Q: How does a small protein grip a site that mixes greasy leucine, valine and methionine side chains with charged arginines and glutamates? The site belongs to a bacterial death-on-curing family toxin from a type II toxin-antitoxin system, and the design is a 71-residue minibinder.

The target sequence: MTEPRWVSRRALQLLHLESLTEFGGAEGMRDEGLLDSAMARPRNLHAYEGETDLCRLAAAYAAGIVRNHPFVDGNKRAGLTAAGVFLMLNGLDLVADQAEAAVAVLDLAAGELPEAEFAAWLRDNTRLRG

The starting binder: MDLEKEYSTFFFKLVLRLGLRAFKKYKEFLKENGLKQPGLTPDMSEDERFDEFANRFLSGELTDEEYEAIV

This is the structural model for those sequences.
């Protein structure tokens, strides 16, 4: 009953493609294995390290994708999308200020913002759905 | 950064637009194969049926056939 609902790789790829159509960027995957590895990271934190904080798990999605860079383009958007979808599936809405979100993801991708601090930022910018 | 408005529009546009398109194809797939959406009750609204589908779609709980039908 308390198992988190995990983000579908297929759904994320489709959402990523949709974002390229809307906001631009080159299509393509650099490496499917890099995406698989990034998508597995939150599951592994939960299963093997006992992580139950949804925002920490969401941050693992974002960090994994921006760090592994599985797509040709749009990895920062894909990372944030994965985190947002994960939170939504688990009853939380990410309602972040957009300029703040852009900075947080850029800093995460650059290694300037630790994953735990990105999780704290997510926590400060989510609210419980009804 | 010019991303400010994109993130708000981004989530709403992406999830809703993709989800509605996929749901239309999913319903066509069900009809063509004489299938019913699992987990429905007689009182469910169309919005509730969409939400049930969208959650399974986003979490990987559709079958391979169902995913193929909605791409």
């Amino acid at each position: 009953m308390t198992e988190p609902r995990w983000v579908s790789r297929r759904a994320l790829q489709l959402l990523h493609l949709e974002s390229l159509t809307e906001f631009g960027g080159a299509e393509g995957m650099r490496d499917e294995g890099l995406l698989d590895s990034a998508m597995a990271r939150p599951r592994n934190l939960h299963a093997y390290e006992g992580e139950t904080d949804l925002c920490r798990l969401a941050a693992a999605y974002a960090a994994g994708i921006v760090r592994n860079h599985p797509f040709v383009d749009g990895n920062k958007r894909a990372g944030l999308t994965a985190a947002g979808v994960f939170l939504m599936l688990n009853g939380l809405d990410l309602v972040a200020d957009q300029a703040e979100a852009a900075v947080a993801v850029l800093d995460l991708a650059a290694g300037e913002l630790p994953e735990a601090e990105f999780a704290a930022w997510l926590r400060d910018n989510t609210r419980l759905r009804g | 950064m010019d991303l400010e408005k994109e993130y708000s529009t981004f989530f709403f546009k992406l999830v809703l637009r993709l989800g509605l398109r996929a749901f239309k194809k999913y319903k066509e797939f069900l009809k063509e194969n004489g299938l019913k959406q699992p987990g429905l009750t007689p009182d469910m609204s169309e919005d509730e049926r969409f939400d049930e589908f969208a959650n399974r779609f986003l979490s990987g709980e559709l079958t391979d056939e169902e995913y193929e039908a909605i791409v």

A: It has to cover the nonpolar surface while leaving the nearby charges with either partners or water. Every structure and every verdict on binding here is a prediction from a modeled interface, with nothing measured. Each round mutates the template, meaning the best design so far, and is compared with it.

Q: The first round changes binder Glu61 to Asp. This loop glutamate forms a salt bridge with target Arg5. What happens?

A: Predicted affinity is about the same, so the template stays. Asp61 has no steady target contact, probably because it is one carbon shorter. That particular bridge seems to contribute little.

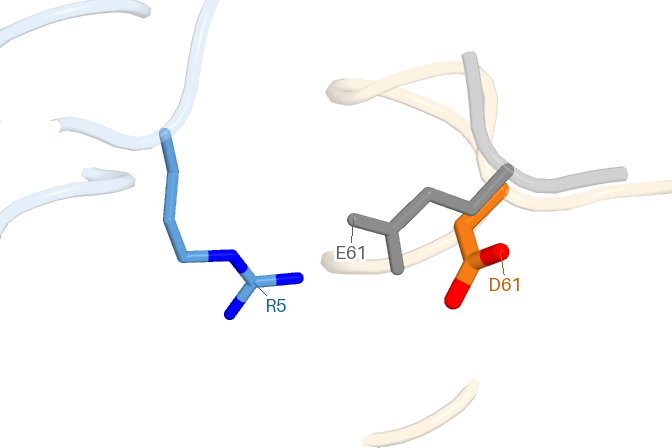
Glu61 to Asp near target Arg5, with the old side chain gray, the new one orange and target residues blue. Here and below, any dashes link polar atoms that lie close in one sampled model; some don't hold up in repeat predictions, and the text doesn't count them.

Q: What about Val71 to Glu, at the binder's tip, where valine makes no lasting contact with the target?

A: Predicted affinity increases, and Glu71 enters the template. It forms a salt bridge with target Arg10 and rests against target Leu14. Glutamate plausibly suits both neighbors, offering its charge to one and its carbon stem to the other.

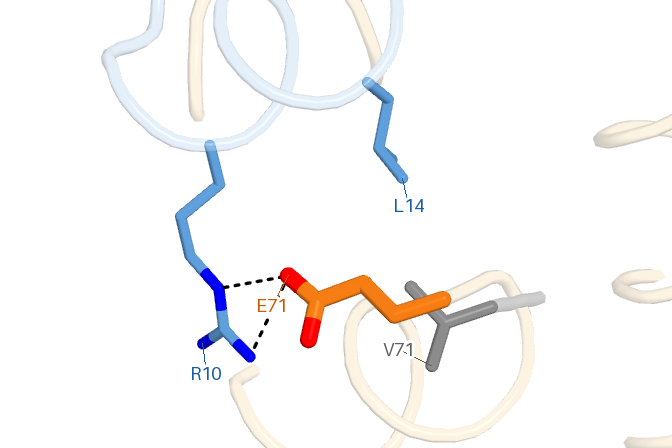
Val71 to Glu, with target Arg10 and Leu14.

Q: Binder Glu6, in a loop, also lacks a steady partner. How does Glu6 to Lys fare?

A: This variant is expected to be a stronger binder and becomes the template. Lys6 lies against target Arg129 and makes a backbone hydrogen bond to it. Binder Tyr7, Thr9 and Val15 gain nonpolar contacts, while binder Phe10 and Leu14 lose some. Since lysine and arginine are both positive, the benefit may come from how this segment settles onto the target.

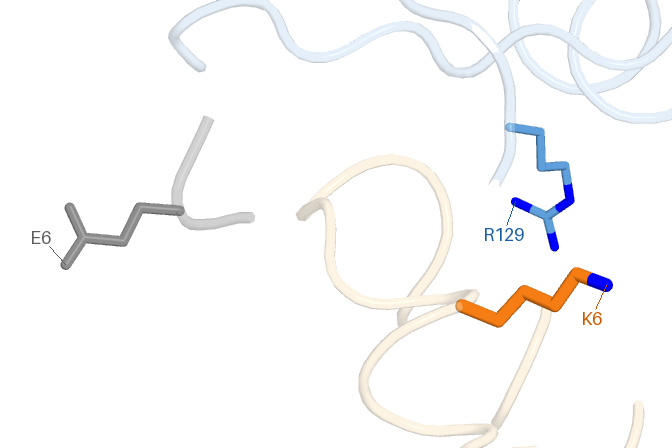
Glu6 to Lys beside target Arg129, with the old binder laid onto the new pose.

Q: And Ile70 to Val, in the binder's third helix, where isoleucine has no regular target contact?

A: Predicted affinity hardly moves, and Ile70 stays. Valine makes no steady contact either, so the missing methyl group probably matters little, despite small contact shifts elsewhere.

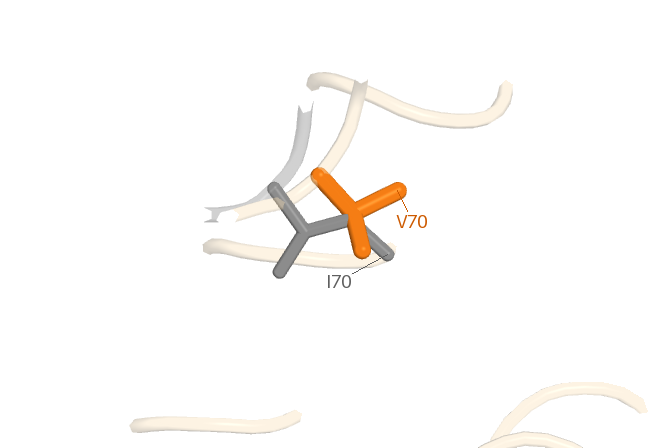
Ile70 to Val, with no target residue close enough to draw.

Q: Leu58, in the binder's second helix, touches target Val85 and Leu89, and its backbone hydrogen-bonds to that of target Ser8. What does Leu58 to His do?

A: Predicted affinity decreases, so Leu58 is kept. Histidine preserves those contacts and also reaches target Leu15 and Met88, although some packing is lost elsewhere. A likely cost is burying a polar ring among greasy side chains, which additional contacts need not repay.

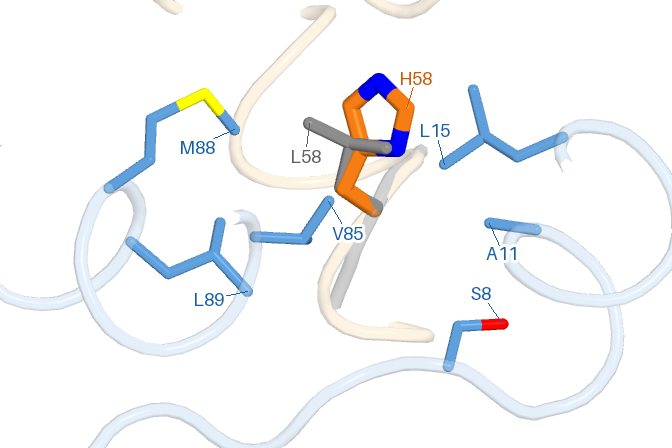
Leu58 to His among target Ser8, Leu15, Val85, Met88 and Leu89.

Q: Binder Lys6 leans on target Arg129 and hydrogen-bonds to it. What follows from Lys6 to Leu?

A: The result is expected to be a weaker binder, and the template keeps lysine. Leu6 has no steady target contact. Like the earlier glutamate, it fails to engage Arg129, which may explain why both rank below lysine.

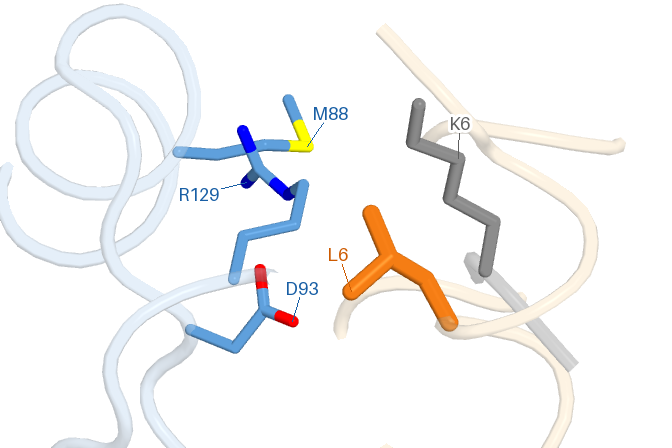
Lys6 to Leu, with target Met88, Asp93 and Arg129.

Q: This round pairs Leu14 to Asp with Arg17 to Leu in the binder's first helix. The leucine touches target Glu18 and Ser19, and the arginine forms salt bridges with target Glu18 and Glu22. What is the outcome?

A: Predicted affinity decreases, and neither mutation is kept. Asp14 gains a salt bridge with target Arg77, but Leu17 only grazes Glu18, and binder Lys6 loses target Arg129. Removing a positive charge and adding a negative one beside the target's glutamates is plausibly unfavorable, though the two effects cannot be separated.

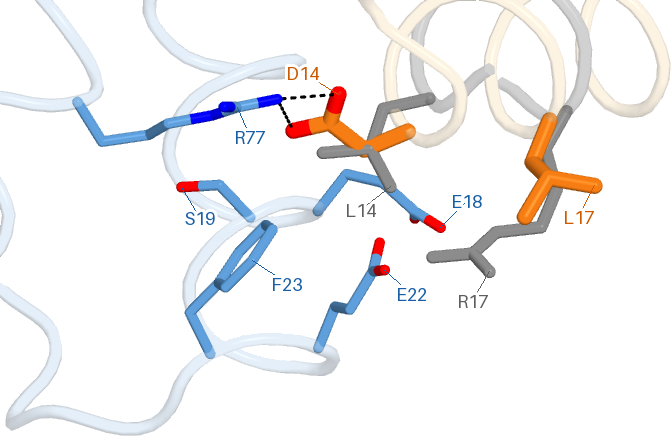
Leu14 to Asp and Arg17 to Leu, with target Glu18, Ser19, Glu22 and Arg77.

Q: In the same helix, binder Phe11 contacts target Leu80, Leu94, Ala96 and Ala101. How about Phe11 to Pro?

A: Predicted affinity is essentially unchanged, and Phe11 remains. Proline sits against target Thr81 and Gly84, while binder Thr9 gains a hydrogen bond to the backbone of target Leu94, and binder Phe10 and Leu14 add packing. These adjustments may offset the lost aromatic ring and proline's usual cost in a helix.

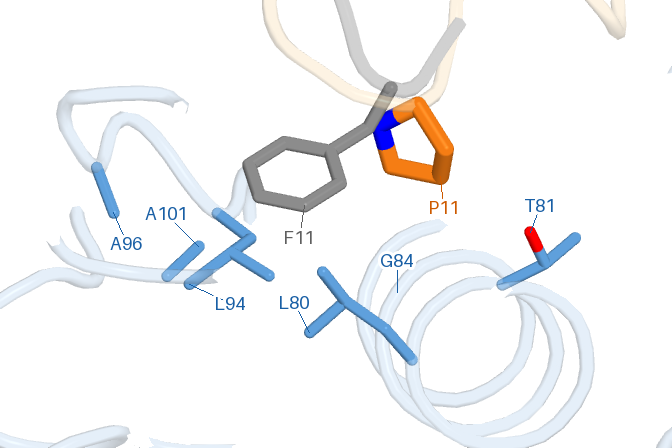
Phe11 to Pro, with target Leu80, Thr81, Gly84 and Leu94.

Q: Binder Ser59 hydrogen-bonds to target Arg5 and touches target Leu89. What comes of Ser59 to Asp?

A: A weaker binder is expected, so serine stays. Asp59 keeps the Leu89 contact and forms a salt bridge with Arg5, but binder Glu61 loses its own bridge to that arginine. The acids may be competing, and a charge beside Leu89 may be costly to shield from water.

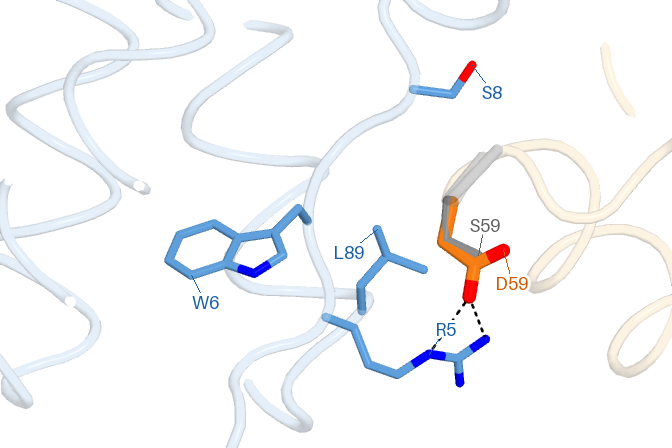
Ser59 to Asp, with target Arg5, Trp6, Ser8 and Leu89.

Q: What if Val15 to Trp comes with Leu58 to Phe? Binder Val15 touches target Leu15, and binder Leu58 meets target Ser8, Val85 and Leu89.

A: Predicted affinity decreases, and the pair is dropped. Trp15 contacts target Met88 instead, while Phe58 keeps the old contacts and adds target Ala11 and Leu15. Binder Lys6 and Tyr7 lose their hold on target Arg129 and Met88, respectively. The added bulk may displace that loop, but neither mutation can be blamed alone.

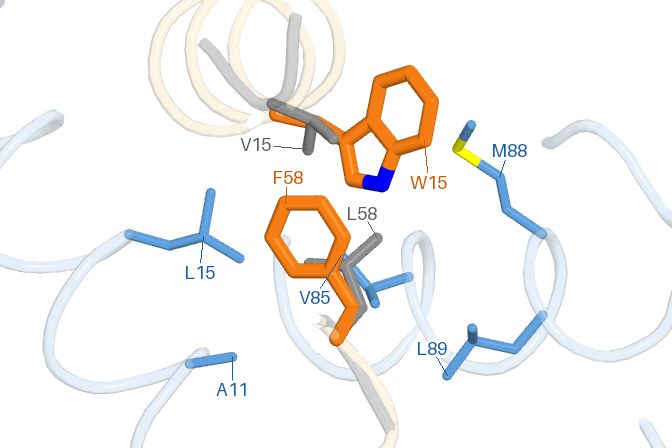
Val15 to Trp and Leu58 to Phe, with target Ala11, Leu15, Val85, Met88 and Leu89.

Q: Binder Asn55, in the second helix, rests on target Leu89. Does Asn55 to Gly change anything?

A: Predicted affinity holds about level, leaving the template as it is. Gly55 gives up that contact and makes a backbone hydrogen bond to target Arg5, possibly an even trade.

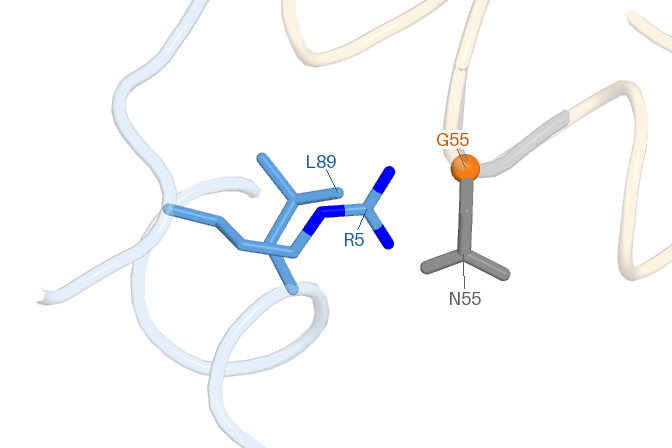
Asn55 to Gly, with target Arg5 and Leu89.

Q: Binder Glu71 pairs with target Arg10 and touches target Leu14. How does Glu71 to Tyr compare?

A: It is expected to be a weaker binder, so Glu71 stays. Tyrosine retains the leucine contact but cannot form the salt bridge. With valine also ranking below glutamate, negative charge looks like the useful feature here.

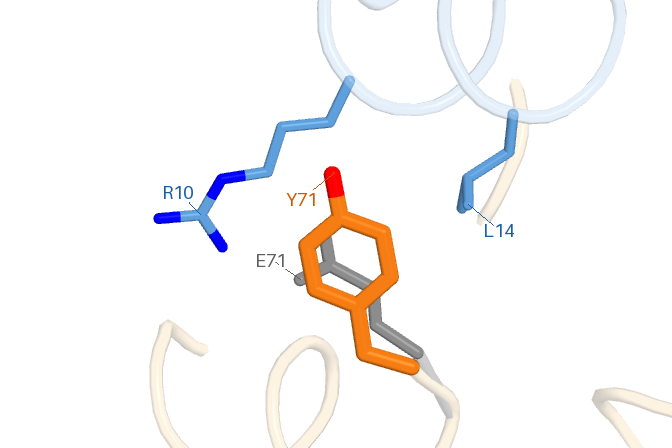
Glu71 to Tyr, with target Arg10 and Leu14.

Q: What about Phe11 to His, replacing the binder ring that lies against target Leu80, Leu94, Ala96 and Ala101?

A: There is no clear change in predicted affinity, and phenylalanine is retained. His11 touches target Thr81, Gly84 and Leu94. As with proline, alternative contacts on this patch seem to serve about equally well.

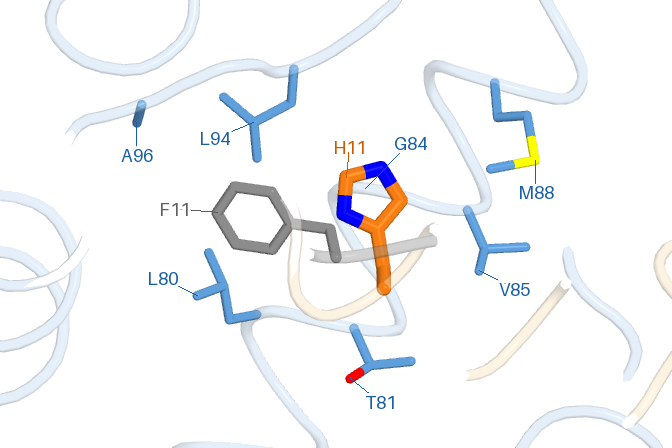
Phe11 to His, with target Leu80, Thr81, Gly84 and Leu94.

Q: Leu18 to Val and Leu40 to Val come together. Binder Leu18 contacts target Leu14, Leu15 and Glu18, while binder Leu40, in a loop, has no steady target partner. What happens?

A: Predicted affinity increases, and both mutations join the template. Val18 keeps target Leu15 and Glu18, Val40 still has no partner, and binder Tyr67 gains a hydrogen bond to target Ser8. A smaller side chain might let the binder seat differently, but the credit belongs to the pair.

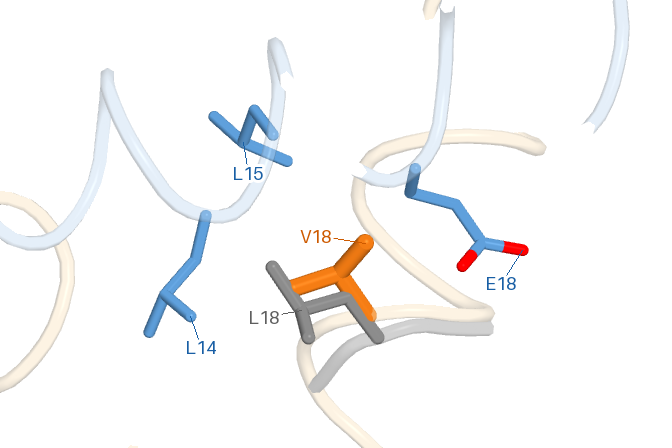
Leu18 to Val, with target Leu14, Leu15 and Glu18.

Q: Binder Phe12, in the first helix, lies against target Met88 and Asp93. What does Phe12 to Gly do?

A: The variant is expected to be a stronger binder and becomes the template. Gly12 only brushes Met88. Binder Thr9 now reaches target Asp93, binder Phe10 meets target Phe23, and binder Phe11 trades target Val85 for Leu80, while binder Leu14 loses target Ser19. Perhaps the large ring keeps its neighbors from settling, though the contacts do not establish that.

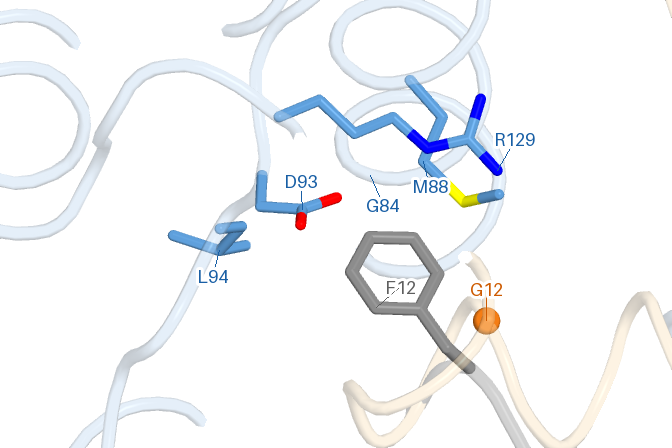
Phe12 to Gly, with target Gly84, Met88, Asp93 and Leu94.

Q: Binder Leu58 still meets target Ser8, Val85 and Leu89. How does Leu58 to Met fare?

A: Predicted affinity stays much the same, and leucine remains. Methionine preserves the backbone hydrogen bond and the packing, and adds target Met88. A flexible nonpolar chain apparently suits this spot better than histidine's polar ring.

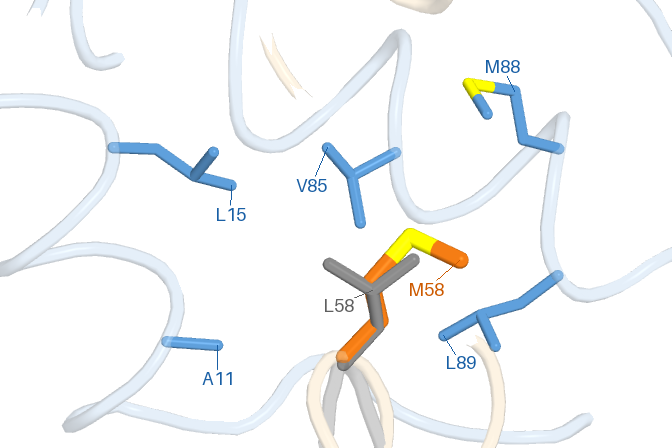
Leu58 to Met, with target Val85, Met88 and Leu89.

Q: Binder Phe11 now touches target Leu80, Thr81, Gly84 and Leu94. What about Phe11 to Tyr?

A: It is expected to bind about equally well, so the template is unchanged. Tyr11 contacts target Gly84, Met88 and Leu94, and hydrogen-bonds to the Leu94 backbone. The new bond may only repay the hydroxyl's lost contact with water.

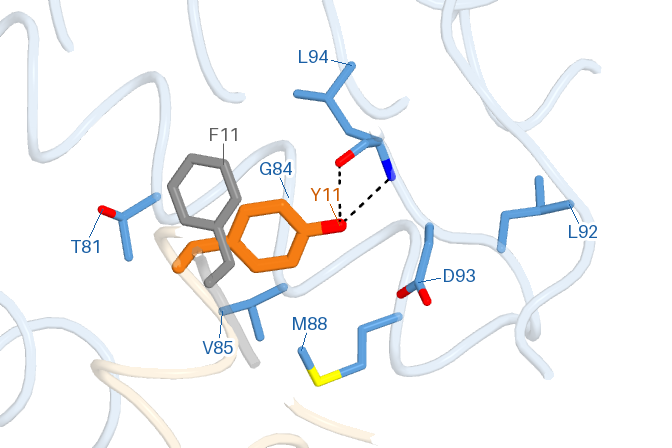
Phe11 to Tyr, with target Thr81, Gly84, Met88 and Leu94.

Q: Binder Asp64, in the third helix, forms a salt bridge with target Arg10. What follows from Asp64 to Glu?

A: Predicted affinity is similar, and Asp64 stays. Glutamate makes the same bridge, suggesting that either length can deliver the charge.

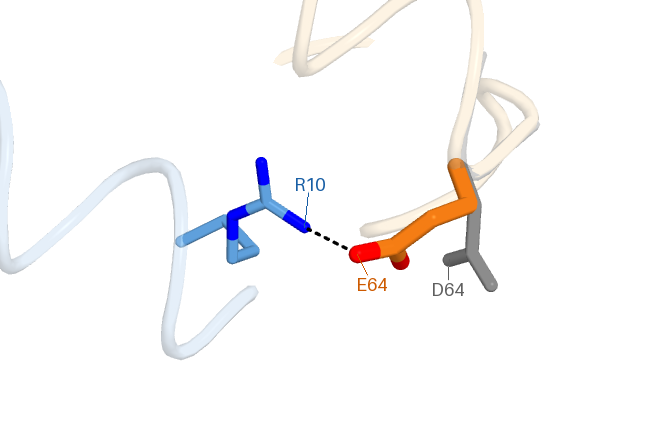
Asp64 to Glu beside target Arg10.

Q: What about Lys6 to Tyr together with Leu14 to Ser? Binder Lys6 engages target Arg129, and binder Leu14 now touches target Leu15 and Glu18.

A: Predicted affinity decreases, so neither is adopted. Tyr6 keeps the backbone hydrogen bond and packing with Arg129 and adds target Gly130, whereas Ser14 scarcely reaches Leu15. Lost packing at binder position 14 is a plausible cause and fits the aspartate round, but that position is never mutated alone.

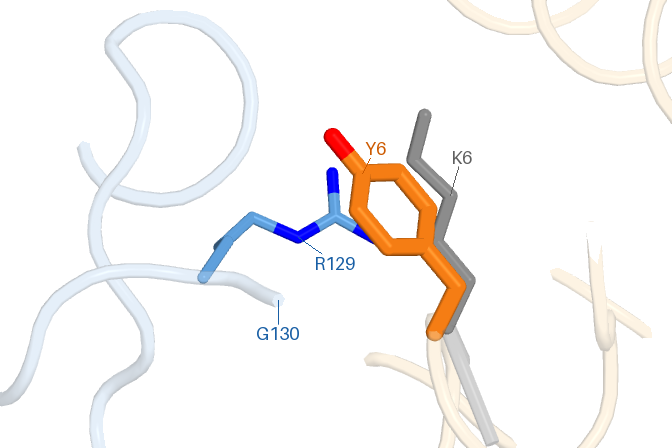
Lys6 to Tyr, with target Arg129 and Gly130.

Q: Which design ranks best overall?

A: The one carrying Glu6 to Lys, Phe12 to Gly, Leu18 to Val, Leu40 to Val and Val71 to Glu. It is expected to be a far stronger binder than the start, and its interface is modeled with confidence.

Its sequence: MDLEKKYSTFFGKLVLRVGLRAFKKYKEFLKENGLKQPGVTPDMSEDERFDEFANRFLSGELTDEEYEAIE

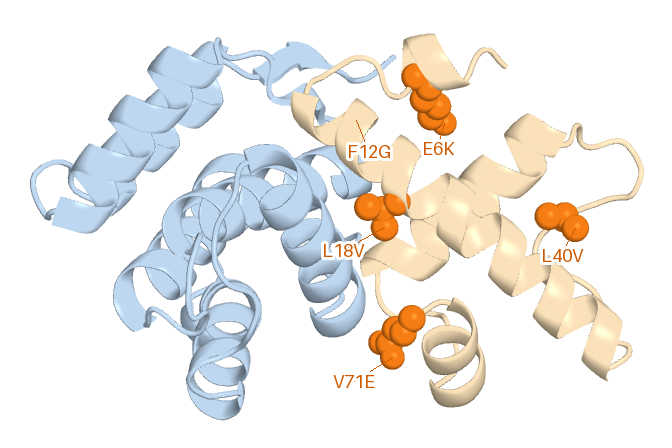
The whole final complex, with the target pale blue, the binder pale orange and side chains that differ from the start as orange spheres.

Q: What does this target want from a binder?

A: The predictions favor a nonpolar center bordered by matched charges. Binder Tyr7, Phe10, Phe11, Leu14, Val15 and Val18 cover a surface that includes target Leu15, Phe23, Leu80, Met88 and Leu94. Binder Phe57 covers target Ala11 and Leu14, while leucine or methionine at binder position 58 meets target Val85 and Leu89 and bonds to the target's Ser8 backbone.

Around that center, binder Arg17 and Arg21 pair with target Glu18, and Arg17 also with target Glu22. Acids at binder positions 64 and 71 pair with target Arg10. On the binder, the predictions also prefer lysine at 6, serine over aspartate at 59 and glycine over phenylalanine at 12, while position 11 tolerates quite different rings.

They disfavor histidine at binder position 58, losing the acid at 71 and, on the evidence of paired mutations only, enlarging 15 and 58 together or making 14 polar. A side chain that suits its surroundings and leaves its neighbors room tends to do better in the predictions than one that simply touches more of the target.